# Nanobody substitutions against a Bacteroidales nucleotidyl transferase domain protein

Target, a polymerase nucleotidyl transferase domain-containing protein from Bacteroidales: MQMRKDDILISLRALIKQVMPAGTKVFLFGLQARGDVHDESDWDILILLDKEKITSADFDTYAYPLVDLGWQFGEYFSTKLYTFTEWMKRKGTPFFKNVELDAIELELR

Starting nanobody, numbered sequentially along the chain: QVQLVESGGGLVQAGGSLRLSCAASGITDSIKFMGWYRQAPGKERELVAGIEVDDSTTYYADSVKGRFTISRDNAKNTVYLQMNSLKPEDTAVYYCAAMVPRRKRSQYWGQGTQVTVSS

All structures and binding effects described here come from computation, not experiment.

## Variant 1

Q: What does Glu52Trp do in the nanobody's CDR2?

A: It is predicted to destabilize the complex. Glu52 hydrogen-bonds to target Tyr76 and forms a salt bridge with target Lys80. The tryptophan variant cannot be placed reliably, so its contacts are unknown, but a bulky ring may fit this polar site poorly. The starting design remains the parent sequence.

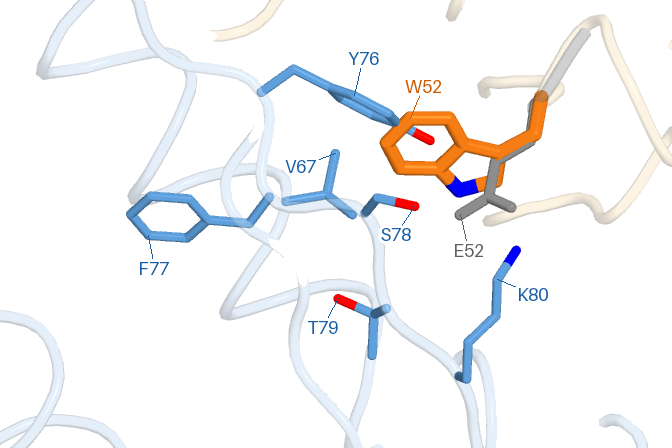
Glu52Trp laid onto the earlier pose near target Tyr76 and Lys80, with the old side chain gray, the new one orange and target residues blue. Each close-up shows one of several predicted models, with close polar atoms joined by dashes; the text counts only contacts that most of the models share.

## Variant 2

Q: How does Phe33Ser + Arg105Lys, spanning CDR1 and CDR3, fare?

A: Predicted affinity increases greatly, and both substitutions are carried forward. Phe33 packs against target Val67, Trp71 and Tyr76, whereas serine only grazes the last two. Lys105 has no lasting contact, giving up arginine's salt bridge to target Glu75 and hydrogen bond to the target Ser41 backbone. Binder Ser106 gains a hydrogen bond to the target Gly74 backbone. These mostly lost contacts do not explain the gain, and neither substitution can be credited alone.

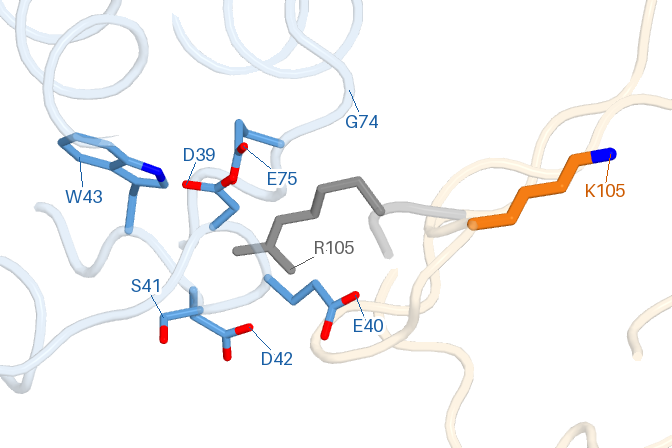
Arg105Lys with target Ser41, Gly74 and Glu75.

## Variant 3

Q: What follows from Pro101Asp in CDR3?

A: Computed binding goes down. Proline rests against target Asp42 and Tyr76. Aspartate brings a negative charge close to that same Asp42, so repulsion is the likely cause. Proline stays.

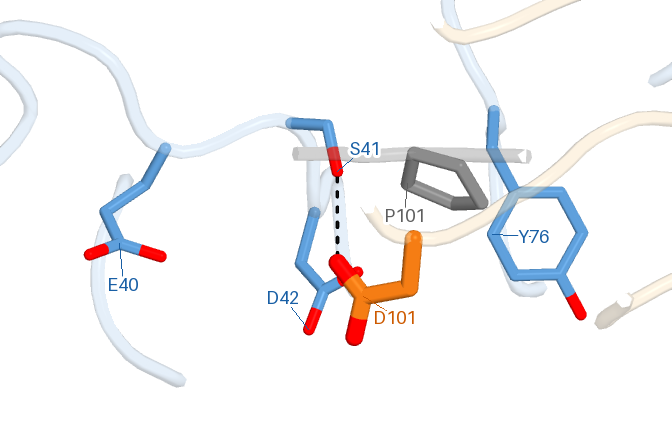
Pro101Asp with target Asp42 and Tyr76.

## Variant 4

Q: What is the effect of Ser33Gln in CDR1?

A: It is predicted to stabilize the complex and joins the parent sequence. Serine scarcely reaches target Trp71 and Tyr76, while glutamine hydrogen-bonds to the first and packs against the second. The longer side chain probably fills space beside these rings.

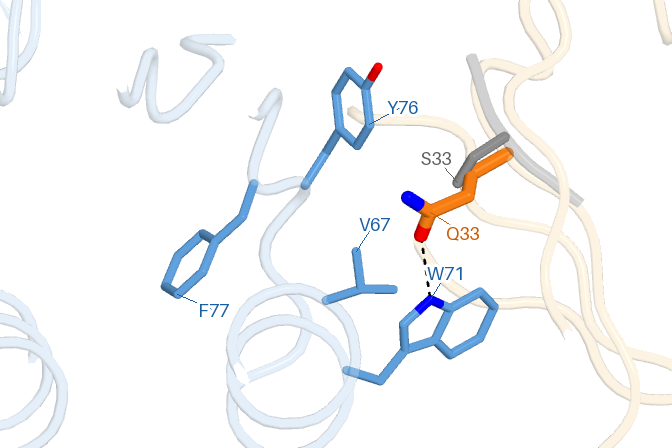
Ser33Gln with target Trp71 and Tyr76.

## Variant 5

Q: How does Arg103Tyr in CDR3 compare?

A: Predicted affinity is essentially unchanged, and arginine stays. Both side chains only brush target Glu40. Binder Ser106 loses its hydrogen bond to target Gly74 at no evident cost.

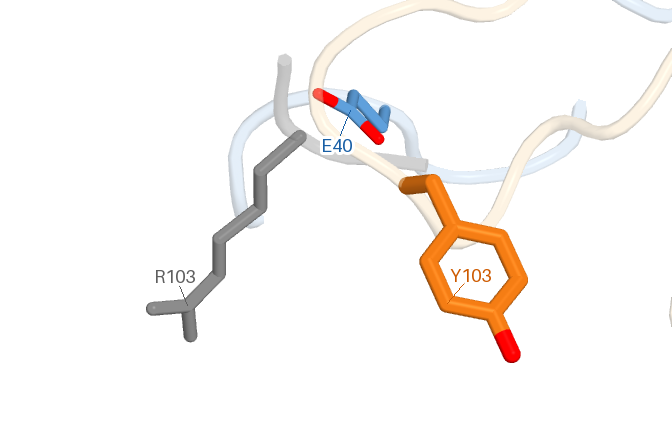
Arg103Tyr near target Glu40, with the old binder laid onto the new pose.

## Variant 6

Q: What happens with Gln33Leu in CDR1?

A: Computed binding holds about level. Leucine cannot form glutamine's hydrogen bond to target Trp71, but it packs against both that ring and target Tyr76. Reaching the two rings thus seems to matter more than polarity. Glutamine is retained.

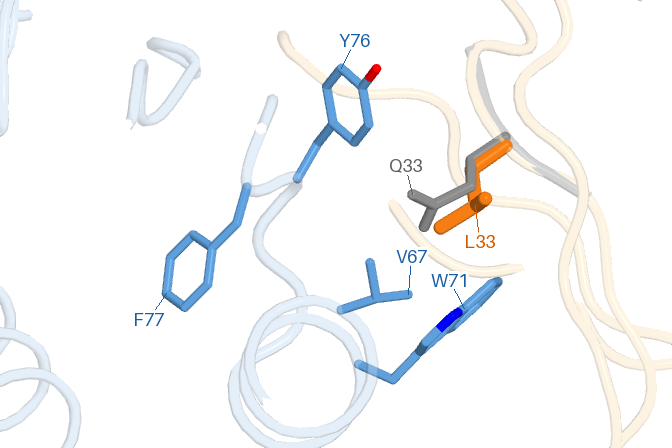
Gln33Leu with target Trp71 and Tyr76.

## Variant 7

Q: What does Ala98Val + Gln107Trp do in CDR3?

A: The pair is predicted to destabilize the complex and is dropped. Position 98 grazes target Trp71 either way. Trp107 still packs against target Trp71 and Gly74 but lacks glutamine's hydrogen bond to the Trp71 backbone, and binder Pro101 stops packing against target Tyr76. These losses may contribute, though neither substitution is tested alone.

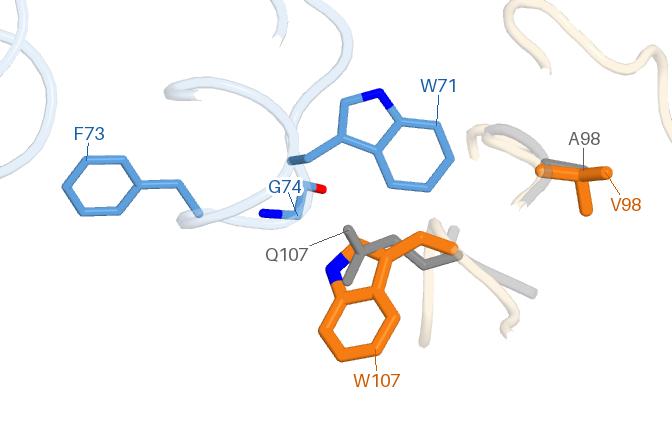
Gln107Trp and Ala98Val with target Trp71 and Gly74.

## Variant 8

Q: What about Ala98Thr in CDR3?

A: Predicted affinity hardly moves, and alanine stays. Threonine, like alanine, has only marginal contact with target Trp71. Its shape resembles valine's, which hints that Trp107 caused the previous decrease without proving it.

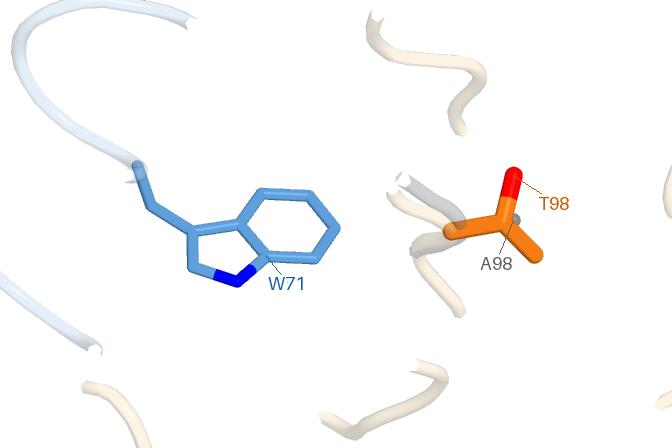
Ala98Thr with target Trp71.

## Variant 9

Q: How does Thr58Ile + Arg103His, in CDR2 and CDR3, perform?

A: Computed binding is about the same, so neither is kept. Isoleucine, like threonine, skims target Phe59 and Asp60, while histidine loses arginine's faint contact with target Glu40. Both positions appear peripheral.

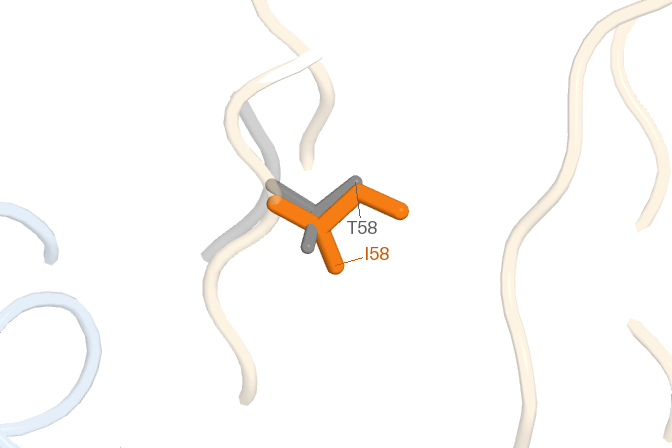
Thr58Ile, with no target residue close enough to draw.

## Variant 10

Q: What comes of Thr57Tyr in CDR2?

A: Predicted affinity increases, and Tyr57 enters the parent sequence. Threonine packs only against target Phe59. Tyrosine also reaches target Ala63 and hydrogen-bonds to the target Thr79 backbone, so a ring with a polar tip seems suited to spanning helix and strand. Binder Asp55 gains a salt bridge with target Lys80, while binder Met99 and Ser106 lose their contacts with target Gly74.

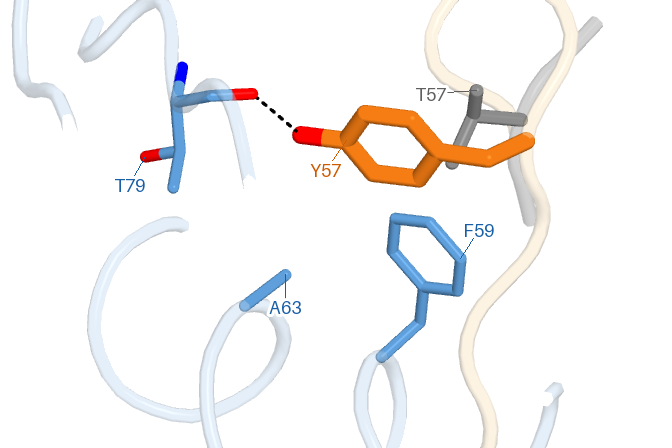
Thr57Tyr with target Phe59, Ala63 and Thr79.

## Variant 11

Q: What does Thr58Ala do next door in CDR2?

A: It leaves the complex's predicted stability much as it was. Both residues make only glancing contact with target Phe59 and Asp60, so trimming the side chain probably removes little. Threonine stays.

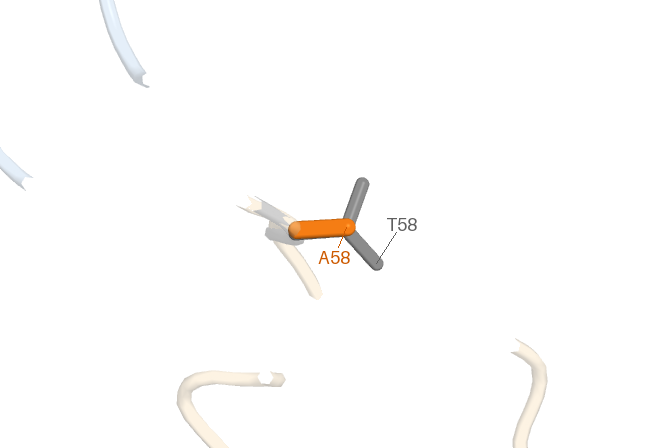
Thr58Ala, with no target residue close enough to draw.

## Variant 12

Q: How does the complex respond to Tyr59Lys in CDR2?

A: Computed binding goes down sharply. Tyrosine packs against Tyr64 and Val67 on a target helix. With lysine the nanobody adopts a different pose, where the new side chain contacts target Trp71 and forms a salt bridge with target Asp68. That ion pair apparently cannot replace the hydrophobic packing, and tyrosine is retained.

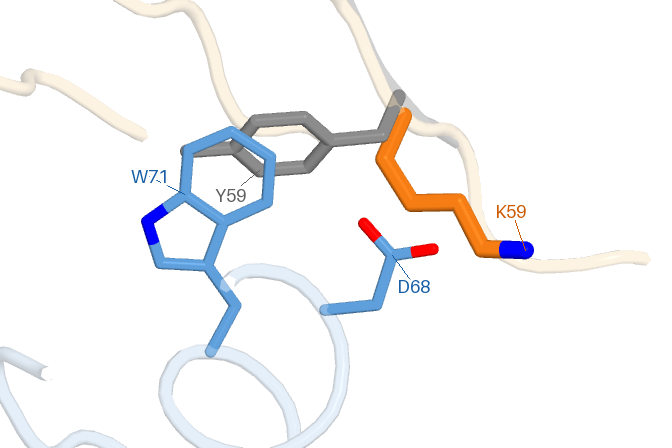
Tyr59Lys with target Asp68 and Trp71, the old binder laid onto the new pose.

## Variant 13

Q: What results from Tyr57Leu + Gln107Glu, in CDR2 and CDR3?

A: Predicted affinity decreases, and the pair is discarded. Leu57 keeps target Phe59 but loses target Ala63 and the hydrogen bond to target Thr79. Glu107 still packs against target Trp71, without glutamine's backbone hydrogen bond or its contact with target Gly74. The salt bridge from binder Asp55 to target Lys80 also disappears, as does packing by binder Glu52 and Tyr60. Either substitution could be responsible.

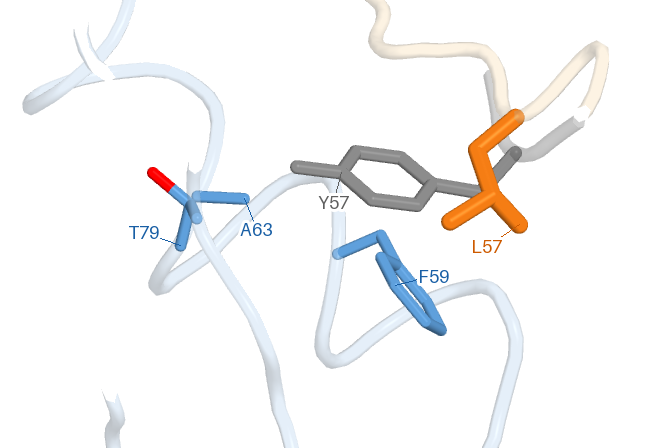
Tyr57Leu with target Phe59, Ala63 and Thr79.

## Variant 14

Q: What is the effect of Thr58Ser + Arg103Leu, in CDR2 and CDR3?

A: Computed binding shows no clear change, and the parent sequence stands. Serine keeps threonine's light touch on target Phe59 and Asp60, while leucine loses arginine's on target Glu40. Binder Ser106 regains its hydrogen bond to target Gly74, without apparent benefit.

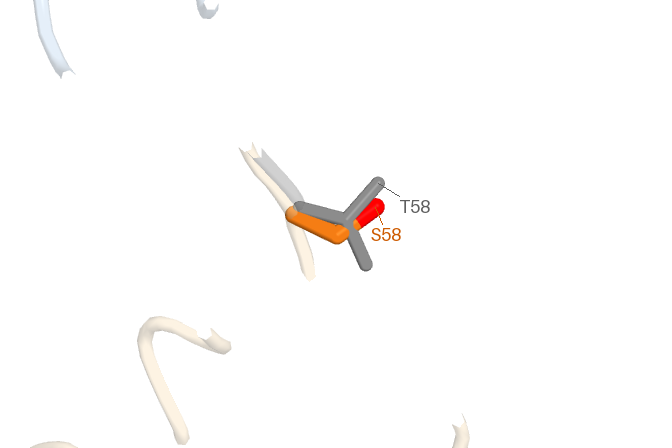
Thr58Ser, with no target residue close enough to draw.

## Variant 15

Q: How does Pro101Gly in CDR3 fare?

A: Predicted affinity stays about level, and proline is kept. Proline packs against target Tyr76, whereas glycine only skims it and target Asp42. The bond from binder Ser106 to target Gly74 reappears. Tolerance of glycine suggests that aspartate's earlier penalty came from its charge rather than from losing proline.

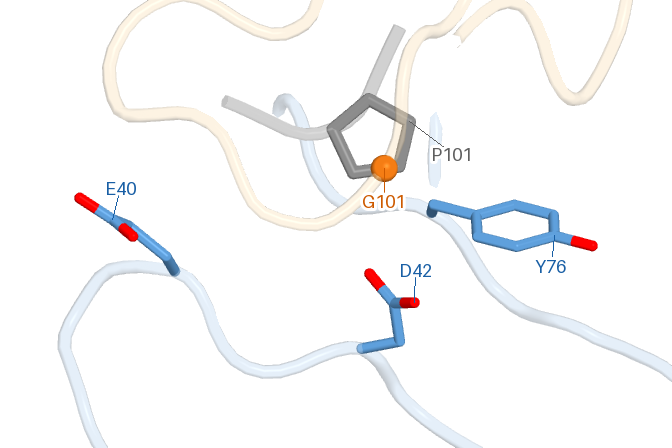
Pro101Gly with target Asp42 and Tyr76.

## Variant 16

Q: What happens with Glu52Gln + Tyr57Glu in CDR2?

A: The pair is predicted to destabilize the complex strongly and is not kept. Gln52 preserves the hydrogen bond to target Tyr76 and adds one to the target Thr79 backbone, but no longer packs against Tyr76. Glu57 loses tyrosine's contacts with target Ala63 and Thr79, keeping only Phe59. Binder Gln33 loses a hydrogen bond to the target Phe77 backbone. A new salt bridge from binder Asp54 to target Lys80 and restored contacts with target Gly74 do not compensate. A charge against Phe59 is plausibly costly, but the two effects cannot be separated.

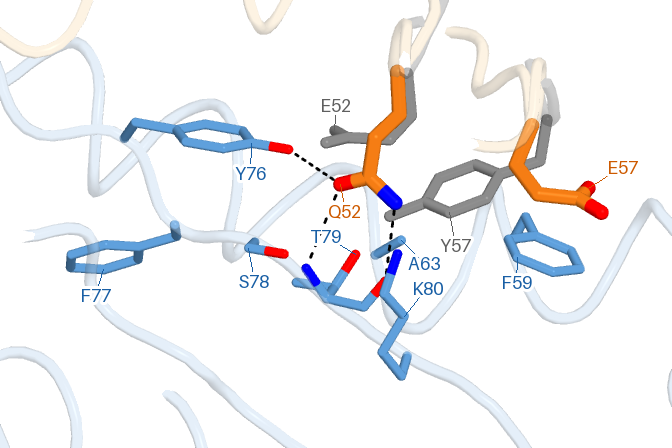
Glu52Gln and Tyr57Glu with target Phe59, Ala63, Tyr76, Thr79 and Lys80.

## Variant 17

Q: What does Arg103Gly do in CDR3?

A: Computed binding is nearly unchanged, and arginine stays. Glycine, like arginine, just brushes target Glu40, and binder Ser106 again bonds to target Gly74. The side chain at 103 appears to contribute little.

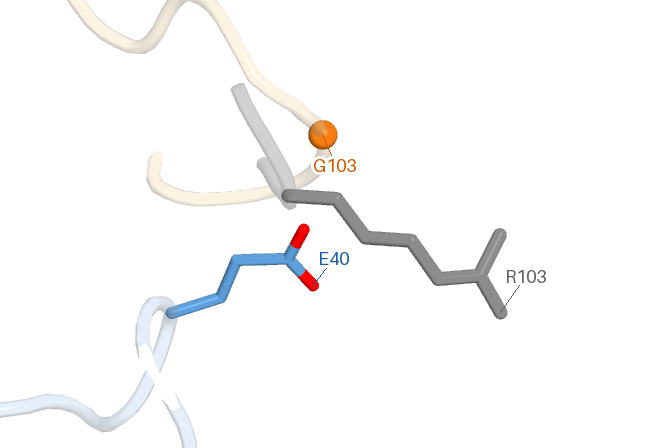
Arg103Gly near target Glu40.

## What the predictions favor

The best design is variant 10, which carries Phe33Gln + Thr57Tyr + Arg105Lys. Its modelled interface is confident, and its predicted affinity is far above the starting design's.

Final sequence: QVQLVESGGGLVQAGGSLRLSCAASGITDSIKQMGWYRQAPGKERELVAGIEVDDSYTYYADSVKGRFTISRDNAKNTVYLQMNSLKPEDTAVYYCAAMVPRRKKSQYWGQGTQVTVSS

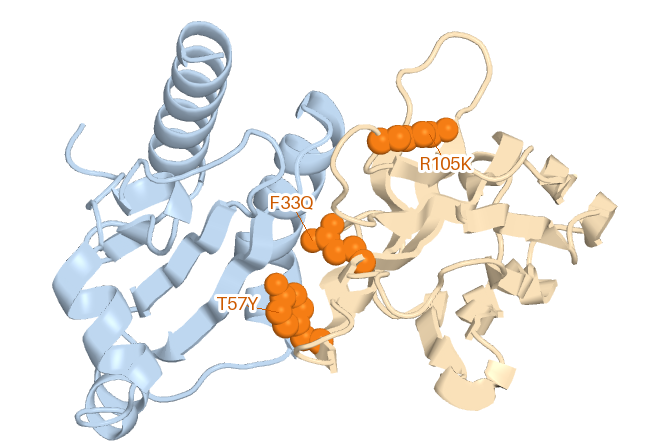
The final complex, with the target pale blue, the binder pale orange and side chains that differ from the start as orange spheres.

The predictions favor a binder that covers the target's aromatic residues and adds hydrogen bonds to its backbone. Target Trp71 is surrounded by binder Gln33, Tyr37, Ala97, Met99, Gln107 and Trp109, and target Tyr76 by binder Lys32, Gln33, Glu52, Met99 and Pro101. Framework residues Leu47, Tyr60, Ala61 and Lys65, never varied here, line the target's helical stretch from Asp60 to Asp68.

On the binder, position 33 favors a medium-length side chain, glutamine or leucine, that reaches both target rings. Tyrosine is preferred at 57, against target Phe59, Ala63 and Thr79, and at 59, against target Tyr64 and Val67. Glu52 and Gln107 are worth keeping as hydrogen-bonding residues, though the evidence for 107 comes only from paired substitutions. Positions 58 and 103 tolerate every replacement tried.

The predictions argue against tryptophan at binder position 52, lysine at 59, and a negative charge at 101 beside target Asp42.